Side-chain replacements in a minibinder against a phage gp6-like connector

The target was the phage gp6-like head-tail connector protein.

Target sequence: MVVTLNEMKNYLRVDYDEDDALIESIIGASERLCMDVVRMDSLEEFSAVENAKISVLYAAAYLYEHREEADHRALTLTLRALLFGARKEAF

Starting binder sequence: SLTESKRKLLGLLKRFKFMVENAGDYTDEEMRKVLEETRPYFEALGFGEIWEDLVESFDLFVENPGNQGILVNAIQIVISQVEAALRQ

Structure prediction before any mutation:
């Protein structure tokens, strides 16, 4: 895991447990999206990437706040900027 | 110099961010013009791909103004990267 549930809840400022399963699902989706941006298949490999954690936190926060109206292309482009160094090496 | 190119780029990006934050005060063409002015500086620094991504993100914002926030965030991320490069 690049981001734990507790780290994500602290980032979101969520103090209750009712959304734990939802937040865990969003963390997983965010990790997969970031890994796709840098074209990595291994979470262990991705965890060593500069800005890996902040990229997952950003993507998960965006999806938590905007899930029903999320623009995945716009999110992907922002993540490409965050992960630029790793993307250049992966390509 | 590359340092001067970074400083010029930074100024233009901050102007672009301000315009997008206040998009009701500008036409799409006015904002696009400032984004186009960044292109030679991005290219001189080896960041042409970032420029292309910003153009696409701007087009998504023009198509759907609900994308304002994520575009502003993308611009700020790039600003922060240029600022970090100036300190090295």
């Amino acid at each position: 895991m690049v981001v734990t549930l507790n780290e994500m809840k602290n980032y979101l400022r969520v103090d209750y447990d009712e959304d734990d399963a939802l937040i865990e699902s969003i963390i997983g989706a965010s990790e997969r999206l970031c890994m796709d941006v840098v074209r990595m298949d291994s979470l262990e490999e991705f965890s060593a990437v500069e800005n890996a954690k902040i990229s997952v936190l950003y993507a998960a926060a965006y999806l938590y706040e905007h899930r029903e109206e999320a623009d995945h292309r716009a999110l992907t482009l922002t993540l490409r900027a965050l992960l630029f160094g790793a993307r250049k090496e992966a390509f | 110099s590359l340092t001067e190119s970074k400083r010029k780029l930074l100024g233009l990006l901050k102007r672009f961010k301000f315009m997008v934050e206040n998009a009701g005060d500008y036409t799409d063409e006015e904002m696009r013009k400032v984004l186009e002015e960044t292109r030679p500086y991005f290219e001189a620094l080896g960041f042409g791909e970032i420029w292309e991504d910003l153009v696409e993100s701007f087009d998504l914002f023009v198509e759907n103004p609900g994308n304002q926030g994520i575009l502003v965030n993308a611009i700020q991320i790039v600003i922060s990267q240029v600022e970090a490069a100036l300190r090295q």

All structures and outcomes described here were computed rather than measured, and real binding may differ.

The first design combined I50L, in the binder's third helix, with N67Q, in its fourth. I50 had rested against target F84, and N67 had hydrogen-bonded to target D71. The pair was predicted to be strongly deleterious, so the starting sequence remained the working design. No reliable complex emerged, and neither replacement could be blamed separately.

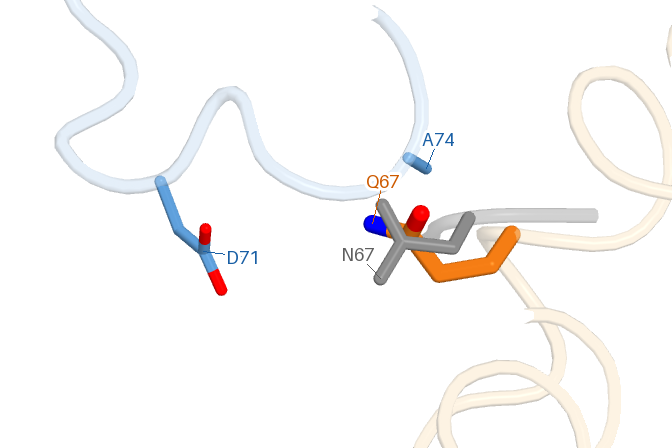
N67Q is shown near target D71 and A74, with the old side chain gray, the new one orange and target residues blue. Dashes in these pictures mark polar contacts in a single prediction; the text goes by what most predictions agree on, which may be fewer bonds.

A74G removed a methyl group from the binder's fourth helix, where it had touched target T78. The predicted effect was neutral, and alanine was retained. Glycine only grazed T78, suggesting that this small contact contributed little.

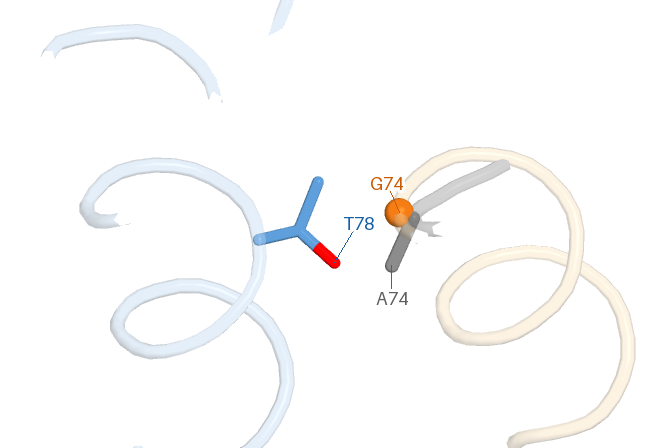
A74G is shown beside target T78.

K6R, in the first helix, was paired with the loop replacement F47V. K6 had lacked a steady partner, while F47 had lain against target F84. This combination was predicted to improve binding and became the working design. R6 hydrogen-bonded to the backbone of F91, the target's last residue, and V47 met target A90 and F91. Binder L9, F42 and L45 also gathered around F91, while I50 lost target F84. Enclosing the terminal aromatic ring plausibly explained the gain, although neither replacement was tested alone.

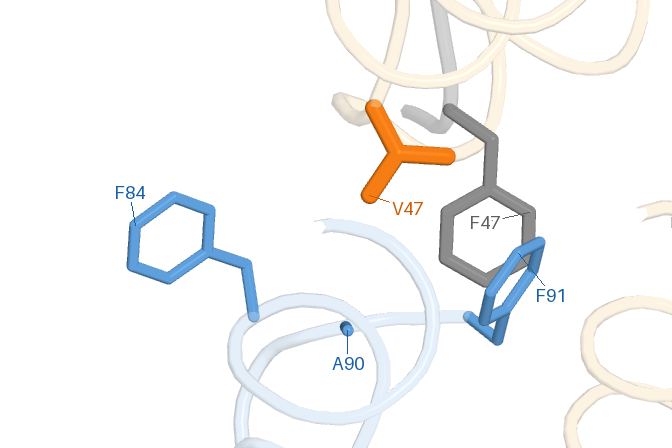
F47V is shown with target F84, A90 and F91.

The next design carried L60G and N73F. L60, in the third helix, had contacted target R73 and A74, while N73, in the fourth, had hydrogen-bonded to target Y58. Together they were expected to hurt severely and were dropped. The binder could not be placed with confidence, perhaps because both a nonpolar contact and a hydrogen-bonding group had been removed.

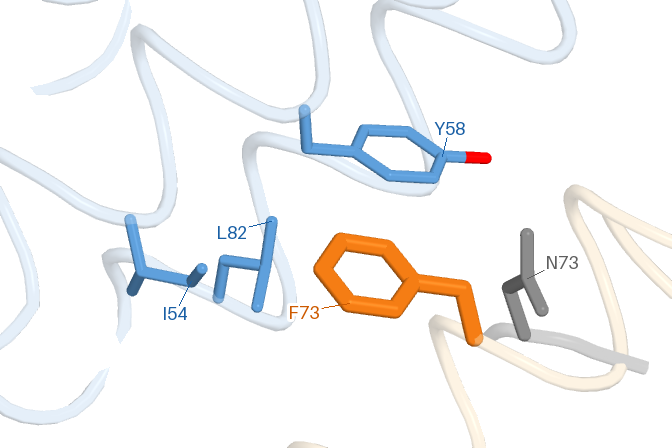
N73F is shown among target I54, Y58 and L82.

N73I alone exchanged the amide that had bonded to target Y58 for a branched hydrocarbon. It was predicted to impair binding greatly, and asparagine stayed. There was no dependable bound structure, but isoleucine's inability to hydrogen-bond with the tyrosine offered a likely reason.

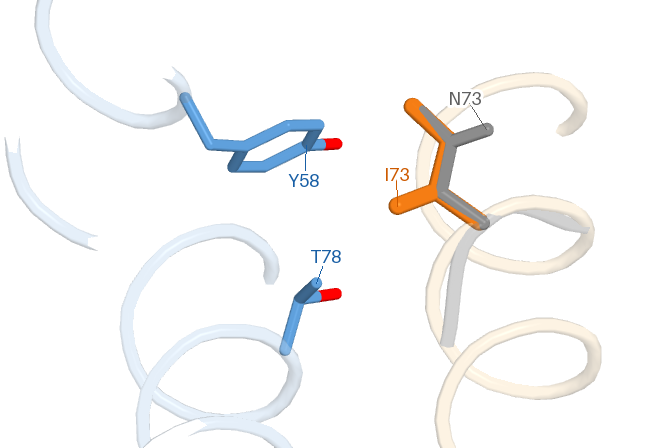
N73I is overlaid on the working design's pose near target Y58 and T78.

I50R put a long, charged side chain where isoleucine now touched target F91. The replacement was predicted to be neutral and was not adopted. Arginine reached both target F84 and F91, probably using its hydrocarbon stem in place of isoleucine. Elsewhere, binder E56 gained packing against target R73, while binder L45, D53 and S57 lost contacts.

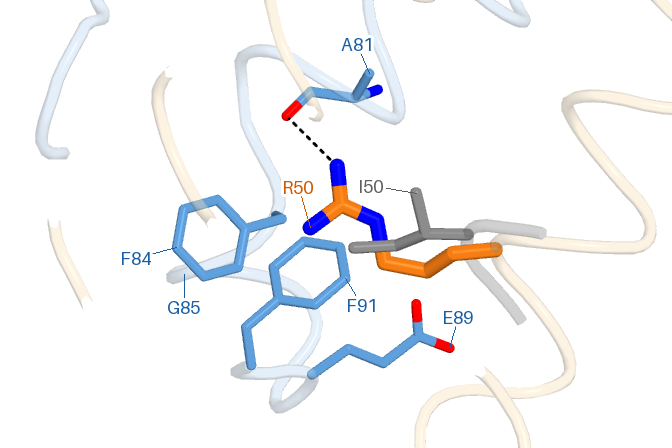
I50R is shown with target A81, F84, G85, E89 and F91.

L60K introduced a positive charge in place of the leucine lying against target R73 and A74. A large loss of binding was predicted, so leucine was kept. No convincing complex formed in the model. Lysine may have been repelled by the target arginine while also providing a poorer nonpolar surface.

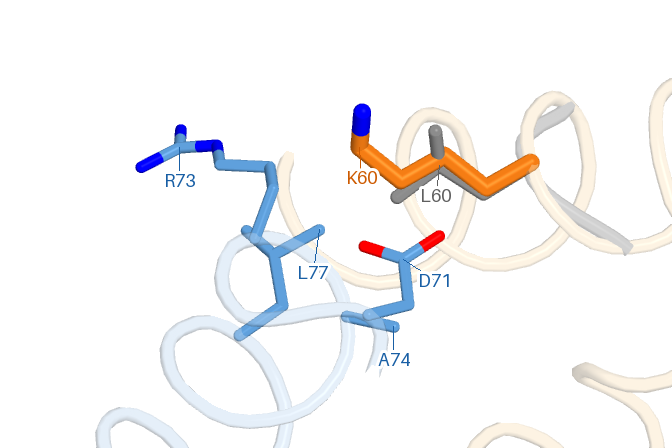
L60K is overlaid on the working design's pose beside target D71, R73, A74 and L77.

I50V shortened the isoleucine next to target F91 by one carbon. It was expected neither to help nor to hurt, and the working design stood. V50 touched target F84 and F91, binder V47 traded target A90 for F84, and binder L9 and L45 lost F91. This patch appeared able to repack in comparably good ways.

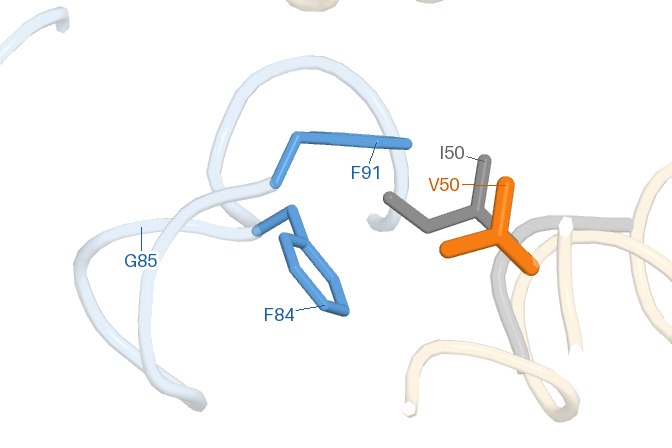
I50V is shown near target F84, G85 and F91.

I50K and L60I altered two third-helix residues, the former touching target F91 and the latter target R73 and A74. The design was predicted to be highly deleterious and was set aside. Both new residues kept those partners, and K50 added target F84. The contacts lost elsewhere matched those lost with I50R, so they did not explain the result. The tolerance of arginine at binder position 50 cast suspicion on isoleucine's different branching at 60, but L60I was never isolated.

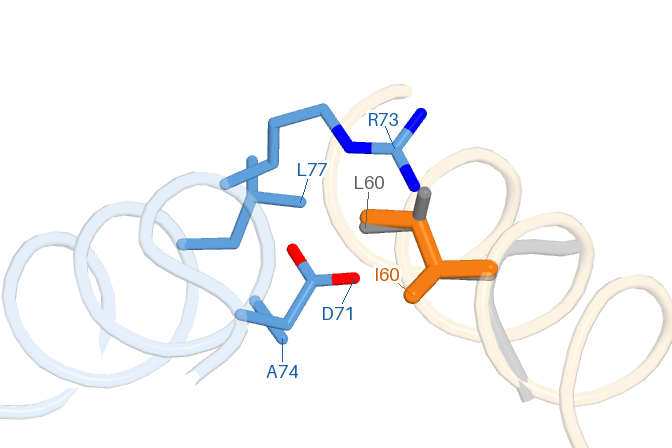
L60I is shown with target D71, R73, A74 and L77.

L60K was then combined with A85L, which enlarged a fourth-helix alanine touching target F91. L60 had, as before, contacted target R73 and A74. The pair was expected to hurt greatly and was discarded. The binder's placement was uncertain, and because L60K had behaved similarly alone, the effect of A85L remained unknown.

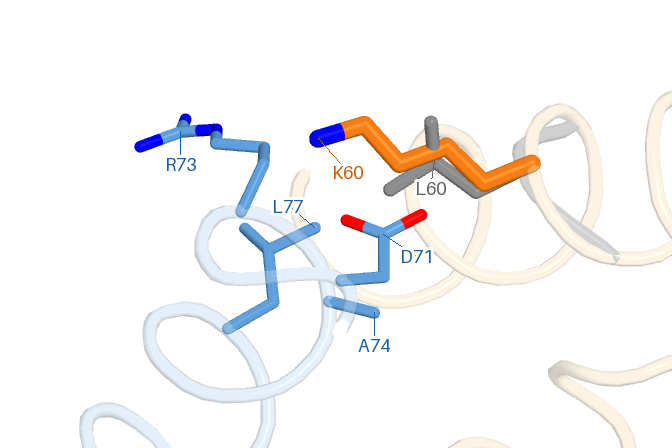
L60K is superimposed on the earlier pose, with target D71, R73, A74 and L77.

I70F placed an aromatic ring in the fourth helix, where isoleucine had nestled among target Y62, A74, L75 and T78 and made a backbone hydrogen bond to T78. The replacement was predicted to impair binding severely and was not kept. No trustworthy arrangement was found, possibly because the rigid ring was too bulky for this pocket.

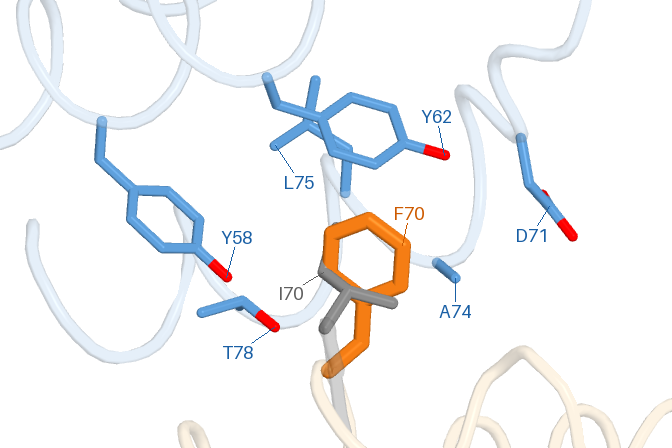
I70F is shown amid target Y58, Y62, D71, A74, L75 and T78.

S57K and N67K added two lysines. S57, in the third helix, had touched target L77, and N67 had bonded to target D71. Their joint effect was predicted to be strongly deleterious, and neither was carried forward. The complex was poorly defined. Although lysine might attract D71, either long side chain could have crowded a site suited to a shorter one.

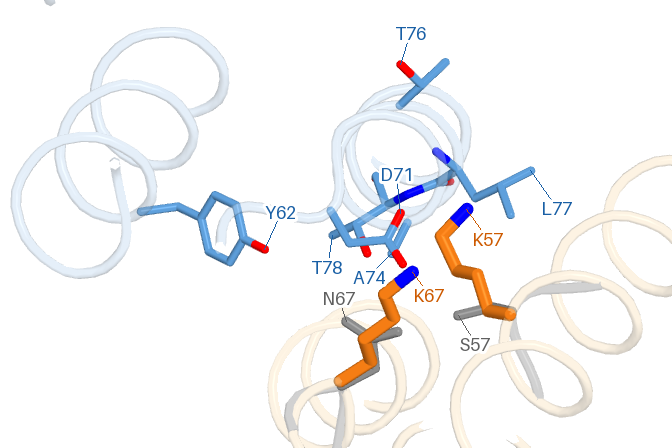
N67K and S57K are overlaid on the earlier pose near target Y62, D71, A74, T76, L77 and T78.

F42Q exchanged a second-helix ring that had contacted target F91 for a polar amide. Little change in binding was expected, and phenylalanine remained. Q42 had no steady partner, but binder V47 and I50 gained target F84, and binder E49 formed a salt bridge with target R80, which may have compensated.

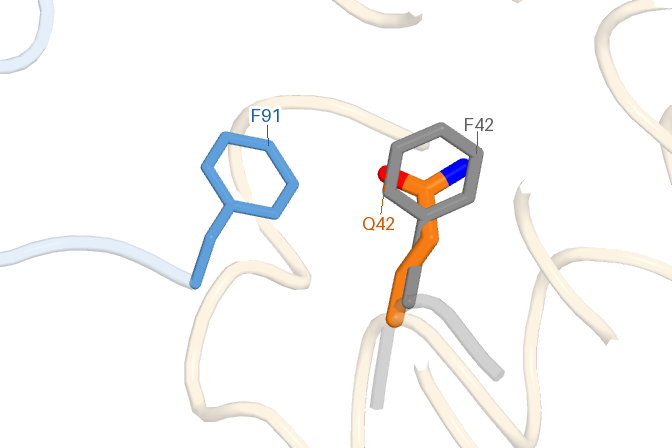
F42Q is shown beside target F91.

I70L moved the branch point of the side chain lying among target Y62, A74, L75 and T78. It was predicted to be beneficial and entered the working design. Leucine exchanged packing against target T78 for Y58, keeping the other partners and the backbone hydrogen bond. Its shape probably suited the pocket better without adding phenylalanine's bulk. Farther away, binder V47 and I50 gained target F84, while binder L9 and L45 lost target F91.

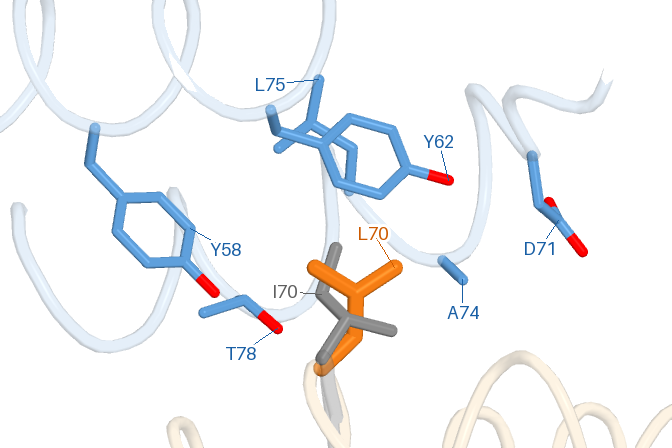
I70L is shown amid target Y58, Y62, D71, A74, L75 and T78.

N73D converted the amide bonded to target Y58 into a carboxylate of similar size. Binding was predicted to improve, and the replacement was carried forward. The contacts were unchanged and so did not explain the gain. Aspartate may have accepted a stronger hydrogen bond from the tyrosine hydroxyl, an interaction unavailable to isoleucine or phenylalanine.

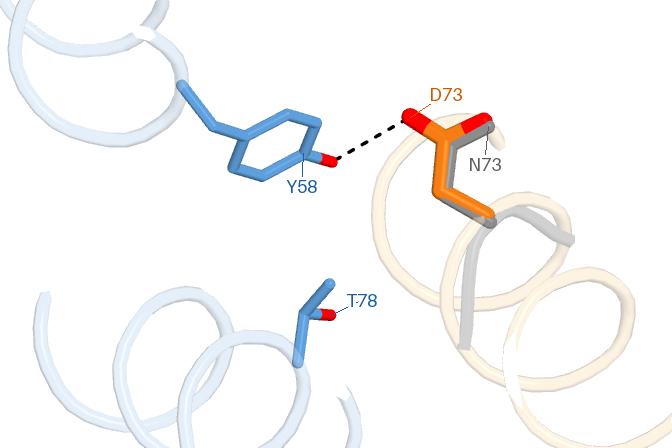
N73D is shown near target Y58 and T78.

E56N shortened and neutralized a third-helix glutamate that had touched target L77 and formed a salt bridge with target R73. The prediction was neutral, leaving the working design unchanged. N56 kept only L77, but binder E63 paired with R73 instead, plausibly offsetting the loss.

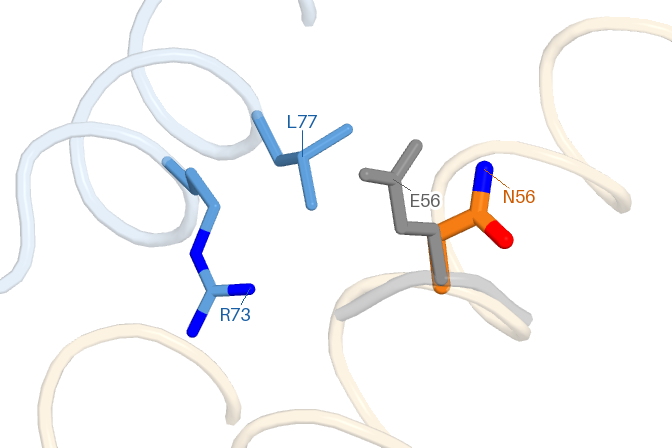
E56N is shown with target R73 and L77.

A74S added a hydroxyl to the binder alanine facing target T78. It was expected to make no appreciable difference and was not retained. Serine hydrogen-bonded to T78, while binder S57 lost target L77. Together with the glycine result, this suggested that several small residues served about equally well.

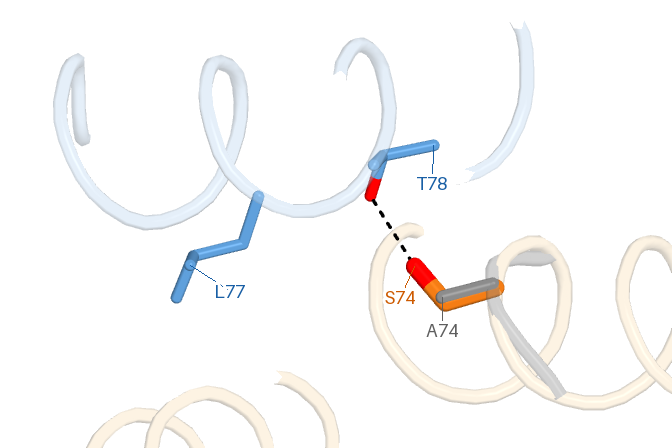
A74S is shown beside target L77 and T78.

The best design overall carried K6R, F47V, I70L and N73D, and was predicted to bind far better than the starting sequence.

Final binder sequence: SLTESRRKLLGLLKRFKFMVENAGDYTDEEMRKVLEETRPYFEALGVGEIWEDLVESFDLFVENPGNQGLLVDAIQIVISQVEAALRQ

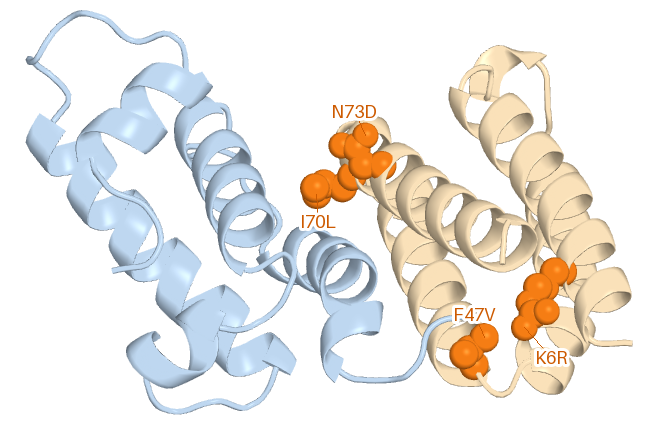
The final complex is shown with the target pale blue, the binder pale orange and the side chains that differ from the start as orange spheres.

Overall, the predictions favored a binder that laid aliphatic side chains along the target's helical face: L60 against target R73 and A74, L70 among target Y58, Y62, A74 and L75, and I77 against target A81 and L82. Short polar residues accompanied them, with binder N67 bonding to target D71 and aspartate preferred at binder position 73, opposite target Y58. Acidic binder residues E49, D53 and E56 met the target's basic side chains, although the charge at 56 was dispensable. The target's terminal F91 was best engaged with binder R6 and V47 together, within a largely nonpolar patch that tolerated changes at binder positions 42 and 50. Any of the small residues tried sufficed at binder position 74.

On the binder, the predictions disfavored lysine at 60, phenylalanine at 70 and a nonpolar side chain at 73. Longer residues at 57 and 67, and glycine or isoleucine at 60, also warranted caution, though they were examined only alongside other replacements.